Designing a minibinder against the endoribonuclease YbeY

A phenylalanine on a strand of YbeY, an endoribonuclease from a Chloroflexota bacterium, sits amid a site built from strands, a helix and nearby loops.

The target sequence is: MPRHVIDISNDVESAIDVKATWLRRVVRGALASADLRDAVEVGLLLTGDDRVRQLNRDYRGEDRTTDVLAFALEESEVAFPRPSDALPSLGQVPSDALPSLGQVVVSYPQAVRQAAEYGHTVEREVAFLVVHGLLHLLGFDHQRPDDEARMLSKQEAIMTSLGLPRT

The starting binder, 84 residues long, is: SEEIEKEVKEFVKRILREIKEAVKGKKDFDFPEVIKELAKMSEEELRKILKELKKEIRQGKLPILVKIELFFIIKIIKKMLKAL

Here is the predicted structure of the unmutated complex.
């Protein structure tokens, strides 16, 4: 498995009951399920409702939810992950820098409320939102009906592989 | 070309410093002024700035909120290059 650079940050005002090491395992598991051949950089920020609302407003995404946002560095032409030697390596000089997949931002308070509403642990709900954001960065999109079904199926497979199946 | 490389790196360093200050709430980021500066640049300068910004995102261990702001600047540069 590639050595991904996974940047985990938390600026939630209250204590959170989710460890950075566990979140890193969730992200690694999701990236492994995407069959990436080369290492990438990706960031995950746990934050509050106000920060997510501000980001959502400022960037004017079509996303009407405030639980998770995804910010891609590049819009990928690829709907599925491809071997790194197919596109990104073209004309690229070898370097120490890893390509950035993007940044995922999750509202922790929203995740807590959703966990209670759905009858899940907070850890499961946070993992679900993280995986969802990562799939958006990987080029999965639910703007078309078949894209939504494909994304949901992929997400359930990843959650199962992490030991977090739907109950 | 070495002079352009130095100017590009200094521009990127200044932009990063200003964004970091803005993310921390210490001052506003003057986005219109930055756009004005970019609009005066050549295609070669814009492409080098784009390359340098992507490098900083990949290597620099930047705060996530700083990276998100840089993504916006990158999108603007790409639009400018497409219009050329």
């Amino acid at each position: 498995m590639p050595r991904h650079v996974i940047d985990i940050s938390n600026d939630v005002e209250s204590a959170i009951d989710v460890k950075a090491t566990w979140l890193r395992r969730v992200v690694r598991g999701a990236l492994a399920s995407a069959d990436l051949r080369d290492a990438v950089e990706v960031g995950l920020l746990l934050t509050g409702d106000d920060r997510v609302r501000q980001l959502n407003r400022d960037y004017r995404g079509e996303d009407r939810t405030t639980d998770v946002l995804a910010f891609a560095l590049e819009e990928s032409e690829v709907a599925f992950p491809r071997p790194s030697d197919a596109l990104p390596s073209l004309g690229q000089v070898p370097s120490d820098a890893l390509p950035s997949l993007g940044q995922v931002v999750v509202s922790y308070p929203q995740a807590v409320r959703q966990a209670a509403e759905y009858g899940h642990t907070v850890e499961r709900e946070v993992a679900f939102l993280v995986v969802h954001g990562l799939l958006h960065l990987l080029g999965f999109d639910h703007q078309r009906p078949d894209d939504e079904a494909r994304m949901l199926s992929k997400q359930e497979a990843i959650m199962t592989s992490l030991g977090l199946p739907r109950t | 070309s070495e002079e352009i490389e130095k100017e590009v790196k200094e521009f990127v360093k200044r932009i990063l410093r200003e964004i970091k200050e803005a993310v921390k709430g210490k001052k506003d980021f003057d986005f219109p002024e930055v756009i004005k500066e970019l609009a005066k640049m050549s295609e070669e300068e814009l492409r080098k700035i784009l390359k340098e910004l992507k490098k900083e995102i990949r290597q620099g261990k930047l705060p996530i909120l700083v990276k998100i702001e840089l993504f916006f600047i990158i999108k603007i540069i790409k639009k400018m290059l497409k219009a050329l």

All structures and binding outcomes here are computed, and none has been tested experimentally.

The binder's fourth helix supplies most of the starting contacts, including one between its own Phe71 and the target's Phe71. Its third helix adds Lys54 and Arg58. Every mutation is in the binder, and each variant is compared with its parent, the best design so far.

What verdict would you predict for Ile68 to Met with Phe71 to Trp? Unfavourable; modelled binding goes down. In the parent, Ile68 touches the target's Tyr59, Phe71 and Gln103, while Phe71 lies against target residues 71 to 73, Gly102 and Gln103. Longer, bulkier side chains may crowd this patch, but the variant cannot be placed reliably.

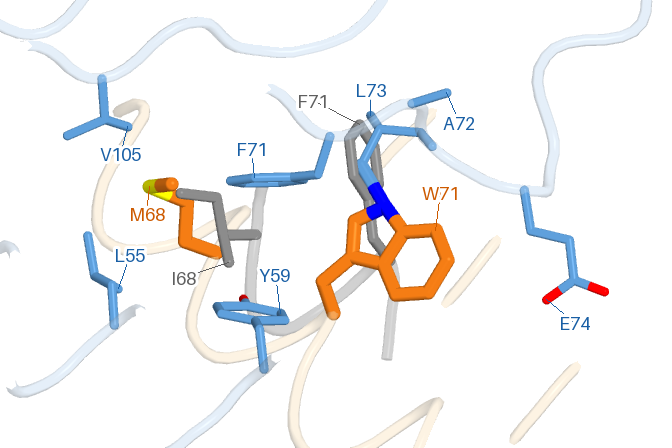
Ile68 to Met and Phe71 to Trp near the target's Tyr59, Phe71 and Leu73, with old side chains gray, new ones orange and target residues blue. The close-ups each come from a single predicted structure, whose polar contacts are dashed; the description keeps to bonds found in a majority of the models.

Is the variant with Ile68 to Ala and Glu69 to Lys predicted to bind more strongly? No, more weakly. Alanine removes most of a nonpolar side chain, and lysine cannot accept a hydrogen bond from the target's Tyr59 as glutamate can. Either could matter, and the new arrangement is uncertain.

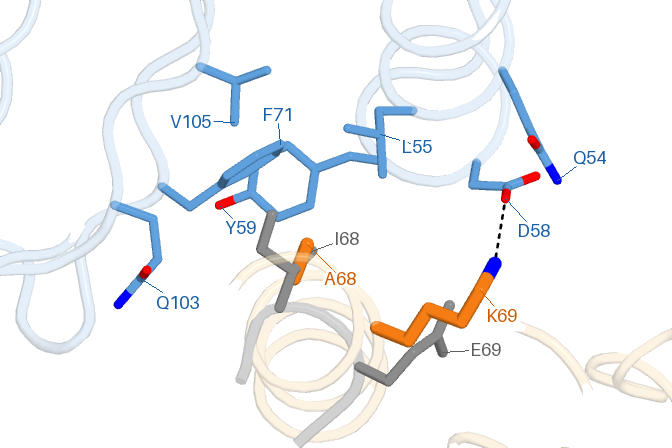
Ile68 to Ala and Glu69 to Lys near the target's Leu55, Tyr59 and Phe71.

If Ile64 to Val were made, would predicted binding suffer? No, it would hold steady. Valine keeps contact with the target's Gly43, Leu45 and Gln103 but loses Leu44. Like isoleucine, it branches at the beta carbon, which may preserve the fit against these strands.

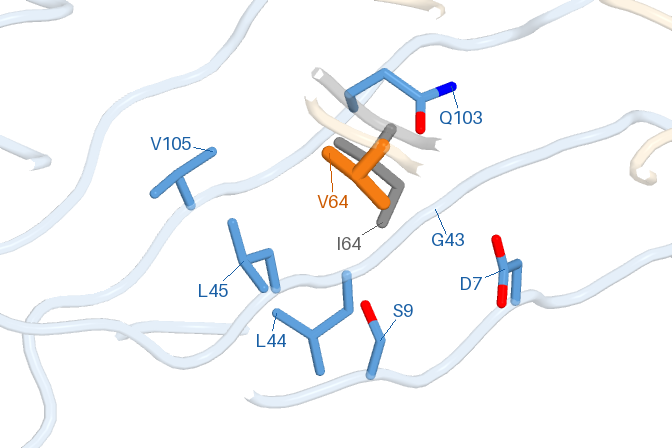
Ile64 to Val near the target's Gly43, Leu44 and Leu45.

How would you judge Ile64 to Leu? Unfavourable; predicted binding falls. No dependable binding geometry emerges. Leucine matches isoleucine in size but branches farther out, so the surface around the target's Gly43 seems to select for shape.

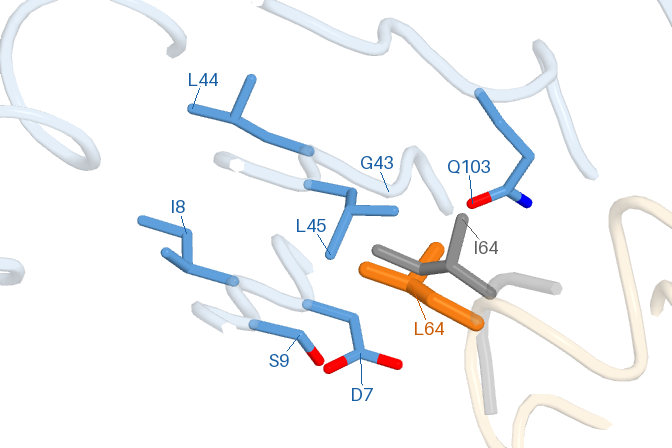
Ile64 to Leu near the target's Gly43, Leu45 and Gln103.

Does Lys67 to Asp with Glu69 to Ile give a stronger modelled binder? No, a weaker one. The parent's Lys67 forms salt bridges with the target's Asp7 and Glu41, which would probably repel aspartate. Isoleucine also cannot keep the hydrogen bond to the target's Tyr59. The variant's placement is unreliable, and neither mutation is isolated.

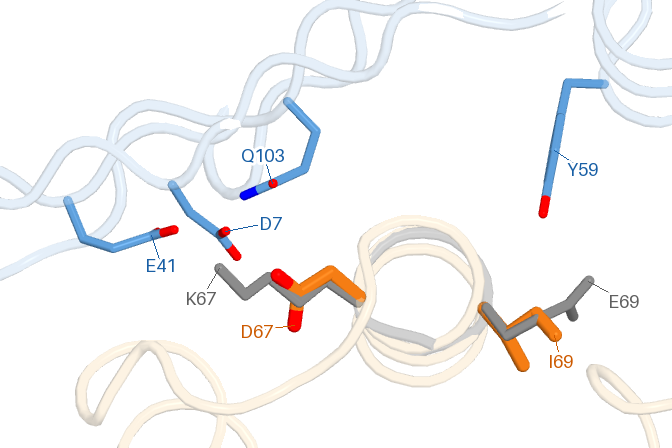
Lys67 to Asp and Glu69 to Ile, overlaid on the parent's pose, near the target's Asp7, Glu41 and Tyr59.

Would Asp28 to His with Glu69 to Tyr hurt predicted binding? No, it would improve it. Tyr69 hydrogen-bonds to the target's Asp58 in place of Tyr59, although Lys67 loses its bridge to the target's Asp7. A neutral donor plausibly suits this acidic neighbour better than glutamate does. Loop position 28 makes no lasting contact before or after, but an indirect contribution is possible. Both mutations enter the parent.

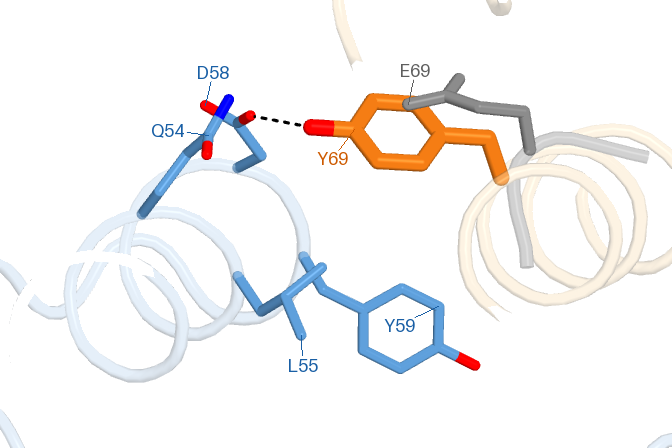
Glu69 to Tyr near the target's Gln54, Asp58 and Tyr59.

What is the predicted verdict on Phe31 to His with Ile74 to Leu? Neutral; binding is flat. His31, on the second helix, grazes the target's Asp58, where phenylalanine had no steady contact. Leu74 only brushes the target's Leu73, against which isoleucine rested. Both positions appear peripheral, and the parent stays.

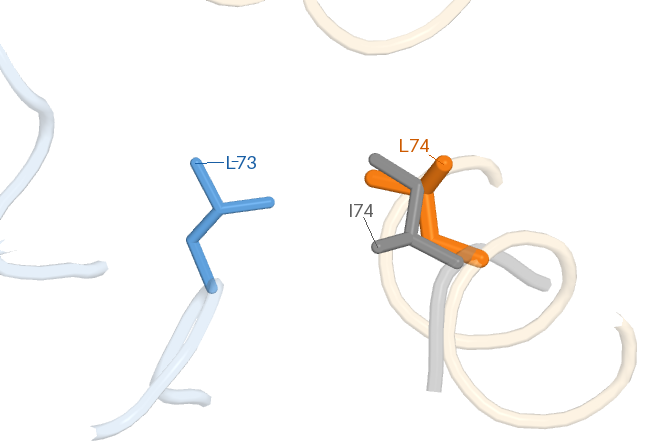
Ile74 to Leu beside the target's Leu73.

Is Phe71 to Asp with Ile74 to Val expected to bind more tightly? No, less tightly. Of the ring's broad contacts, Asp71 retains only the target's Leu73, and Val74 loses its hold on that residue. A small, charged side chain probably covers this largely nonpolar patch poorly.

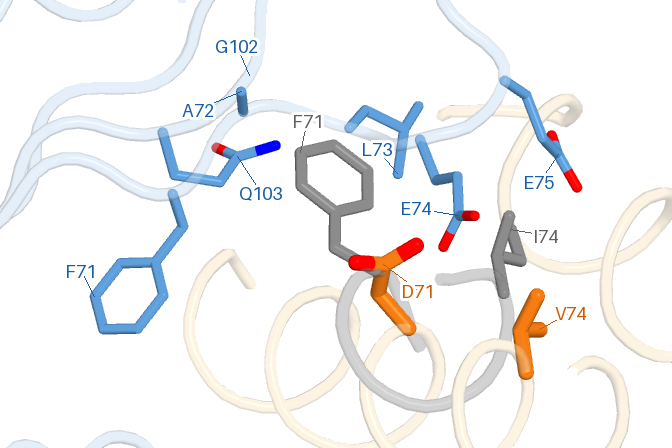
Phe71 to Asp and Ile74 to Val near the target's Phe71, Ala72 and Leu73.

If Leu65 to Tyr and Phe71 to Leu were made, would modelled binding suffer? Yes, it would. Tyr65 keeps the target's Arg51 and Leu55 and gains a hydrogen bond to Gln54, but leaves Leu45. Leu71 reaches only the target's Phe71 and Leu73. The new polar bond apparently fails to repay the lost packing.

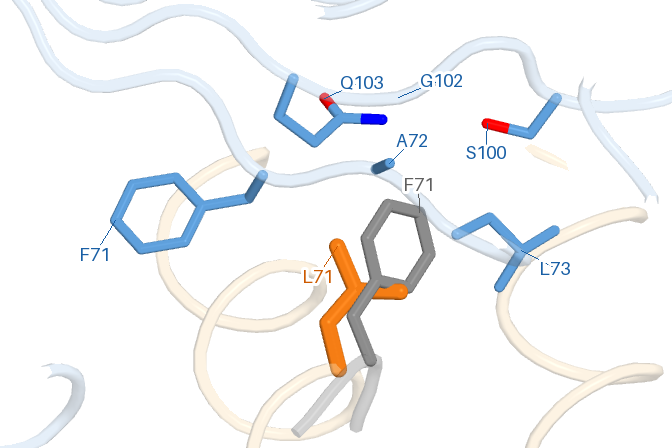
Phe71 to Leu near the target's Phe71, Leu73 and Gln103.

How would you rate Arg58 to Ile with Ile68 to Val? Neutral; predicted binding is about the same. Val68 preserves contact with the target's Phe71 and Gln103, suggesting that a slightly smaller branched residue suffices. Ile58 keeps the target's Ala97 and adds Val93, and Lys75 gains a salt bridge to the target's Glu75, without clear benefit.

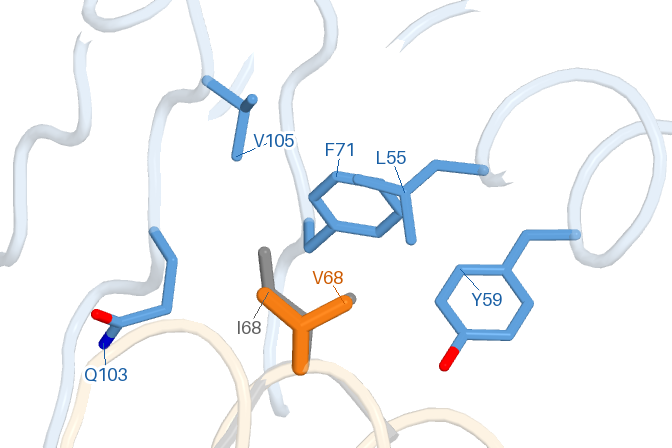
Ile68 to Val near the target's Leu55, Phe71 and Gln103.

Is the variant with Phe72 to Arg and Ile74 to Val a stronger predicted binder? No, it binds about as well. Arg72 still lies against the target's Tyr59 and adds a hydrogen bond to the backbone of Asp58. Its long aliphatic stem may stand in for the ring. Val74 keeps the target's Leu73 here, and its apparent harmlessness points to Asp71 as the likelier cause of the earlier decline.

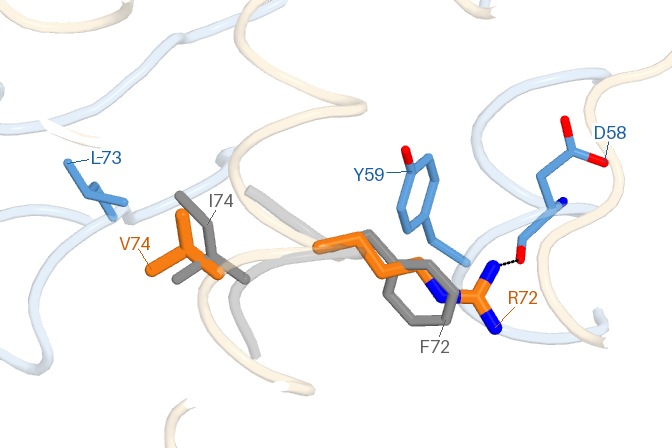
Phe72 to Arg and Ile74 to Val near the target's Asp58, Tyr59 and Leu73.

Would computed binding suffer from Arg58 to Ala with Lys75 to Arg? No, it would hold steady. Position 58 trades the target's Ala97 for Val93, and Arg75 forms a salt bridge with the target's Glu75, which lysine only skimmed. Either Arg58 contributes little or the changes offset each other. The parent is unchanged.

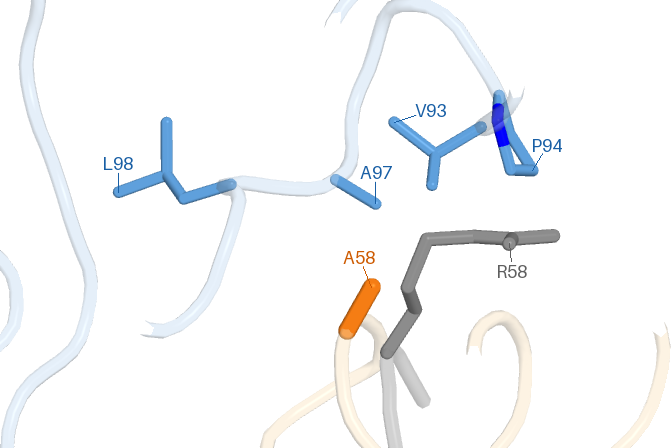
Arg58 to Ala near the target's Val93, Ala97 and Leu98.

What verdict would you predict for Ile64 to Leu with Phe71 to Leu? Strongly unfavourable; modelled binding drops sharply. The parent's Ile64 spans the target's Asp7, residues 43 to 45 and Gln103, but the variant has no trustworthy placement. Leu64 was already unfavourable alone in the starting design, and the smaller Leu71 may add to the loss.

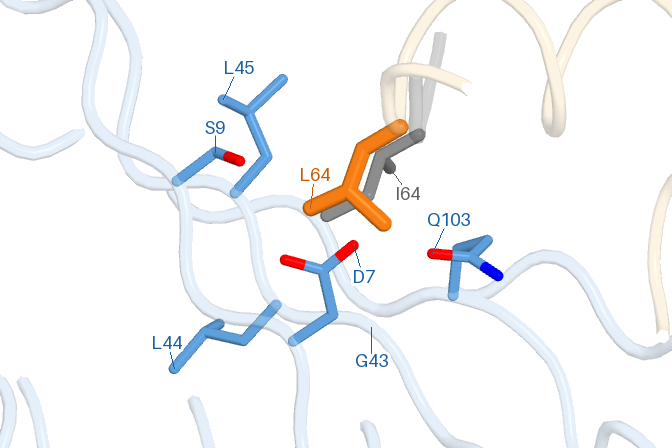
Ile64 to Leu near the target's Asp7, Gly43 and Leu45.

Does Leu65 to Met with Phe71 to Trp strengthen predicted binding? No, it weakens it greatly. Flexible methionine replaces a leucine seated against the target's Leu45, Arg51 and Leu55, and the new contacts are uncertain. Both variants carrying Trp71 fare poorly, which hints at excess bulk, though neither tests it alone.

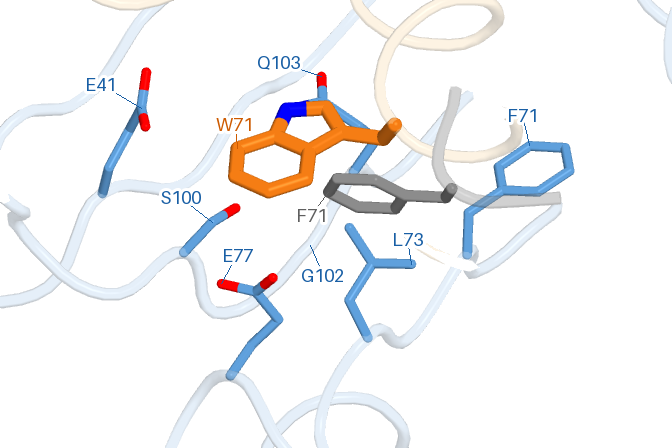
Phe71 to Trp near the target's Phe71, Leu73 and Gln103.

If Arg58 to Phe and Phe71 to Ile were made, would predicted binding suffer? No, it would improve. Arg58 touched only the target's Ala97, whereas Phe58 lies across Leu73, Leu98, Pro99 and Ser100. Ile71 retains just the target's Phe71, and Ile74 loses the target's Leu73. The new ring may take over covering these largely nonpolar loops, making a smaller residue at 71 affordable. Credit belongs to the pair, and both enter the parent.

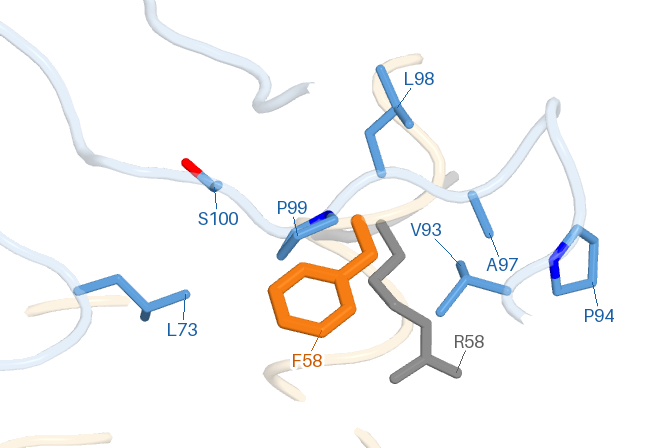
Arg58 to Phe near the target's Leu73, Leu98, Pro99 and Ser100.

How would you judge Phe72 to Ile? Favourable; predicted binding rises. Isoleucine keeps the target's Asp58 and Tyr59 and also reaches its Phe71, while the binder's Phe31 settles against the target's Asp58. A compact, branched side chain seems to nest better between the target's aromatic rings. This mutation is carried forward.

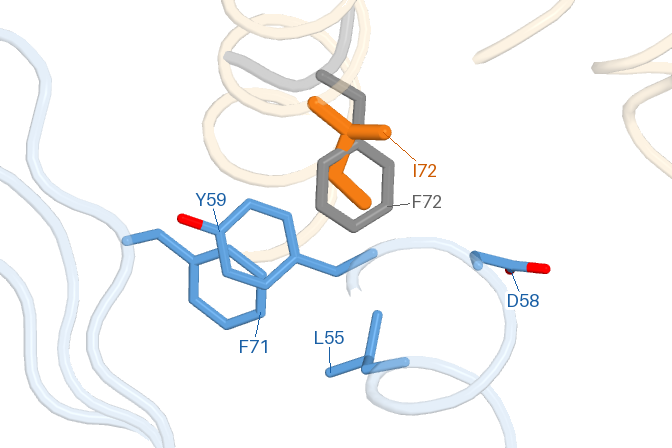
Phe72 to Ile near the target's Asp58, Tyr59 and Phe71.

Is the variant with Ile64 to Met and Lys75 to Ser a stronger modelled binder? No, a far weaker one. Met64 adds the target's Ile8 and Ser9 but leaves Gln103, and Ser75 scarcely reaches the target's Tyr59, against which lysine rested. Leu65 also loses the target's Leu55, and Lys67 the target's Gln103. The longer methionine may unseat the helix, though serine could share the blame.

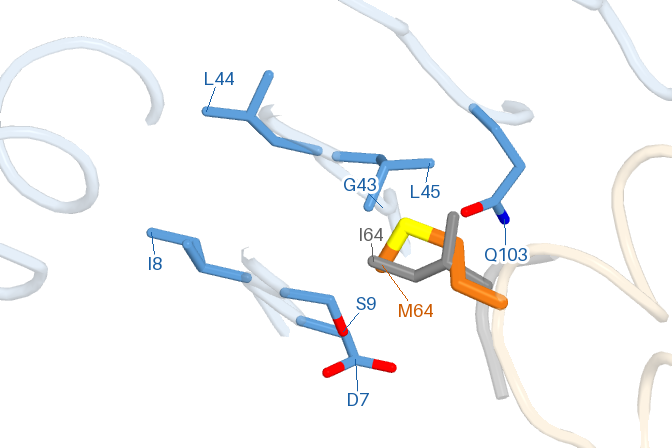
Ile64 to Met near the target's Ile8, Ser9 and Gln103.

The best design overall carries Asp28 to His, Arg58 to Phe, Glu69 to Tyr, Phe71 to Ile and Phe72 to Ile. It is predicted to bind far better than the start, with a confidently modelled interface.

Its sequence is: SEEIEKEVKEFVKRILREIKEAVKGKKHFDFPEVIKELAKMSEEELRKILKELKKEIFQGKLPILVKIYLIIIIKIIKKMLKAL

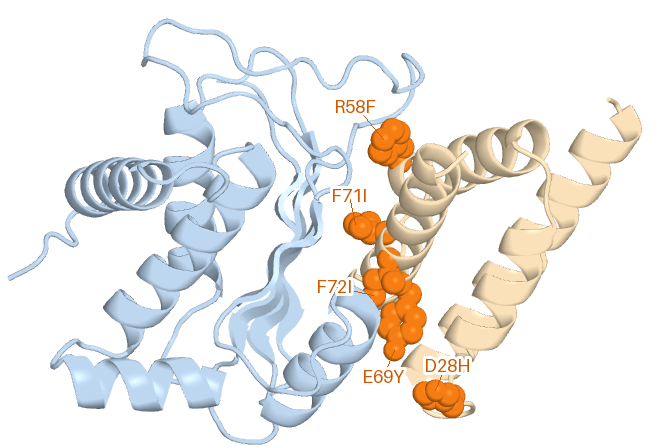
The final complex, with the target pale blue, the binder pale orange and side chains that differ from the start as orange spheres.

The predictions favour a nonpolar face on the binder's fourth helix. Position 64 prefers isoleucine or valine against the strand bearing the target's Gly43. Leu65 covers the target's Leu45 and Leu55, and isoleucines at 68, 71 and 72 gather around the target's Phe71, with Ile71 supported only alongside Phe58 on the neighbouring loops.

Around that face, the favoured design keeps Lys67 paired with the target's Glu41, and Lys54 and Lys78 with its Glu74. Tyr69 offers a hydrogen bond to the target's helix, finally to Gln54. The predictions argue against leucine at 64. Less certainly, since these changes came in pairs, they discourage methionine at 64, 65 or 68, tyrosine at 65, aspartate at 67, alanine at 68, and tryptophan, aspartate or leucine at 71.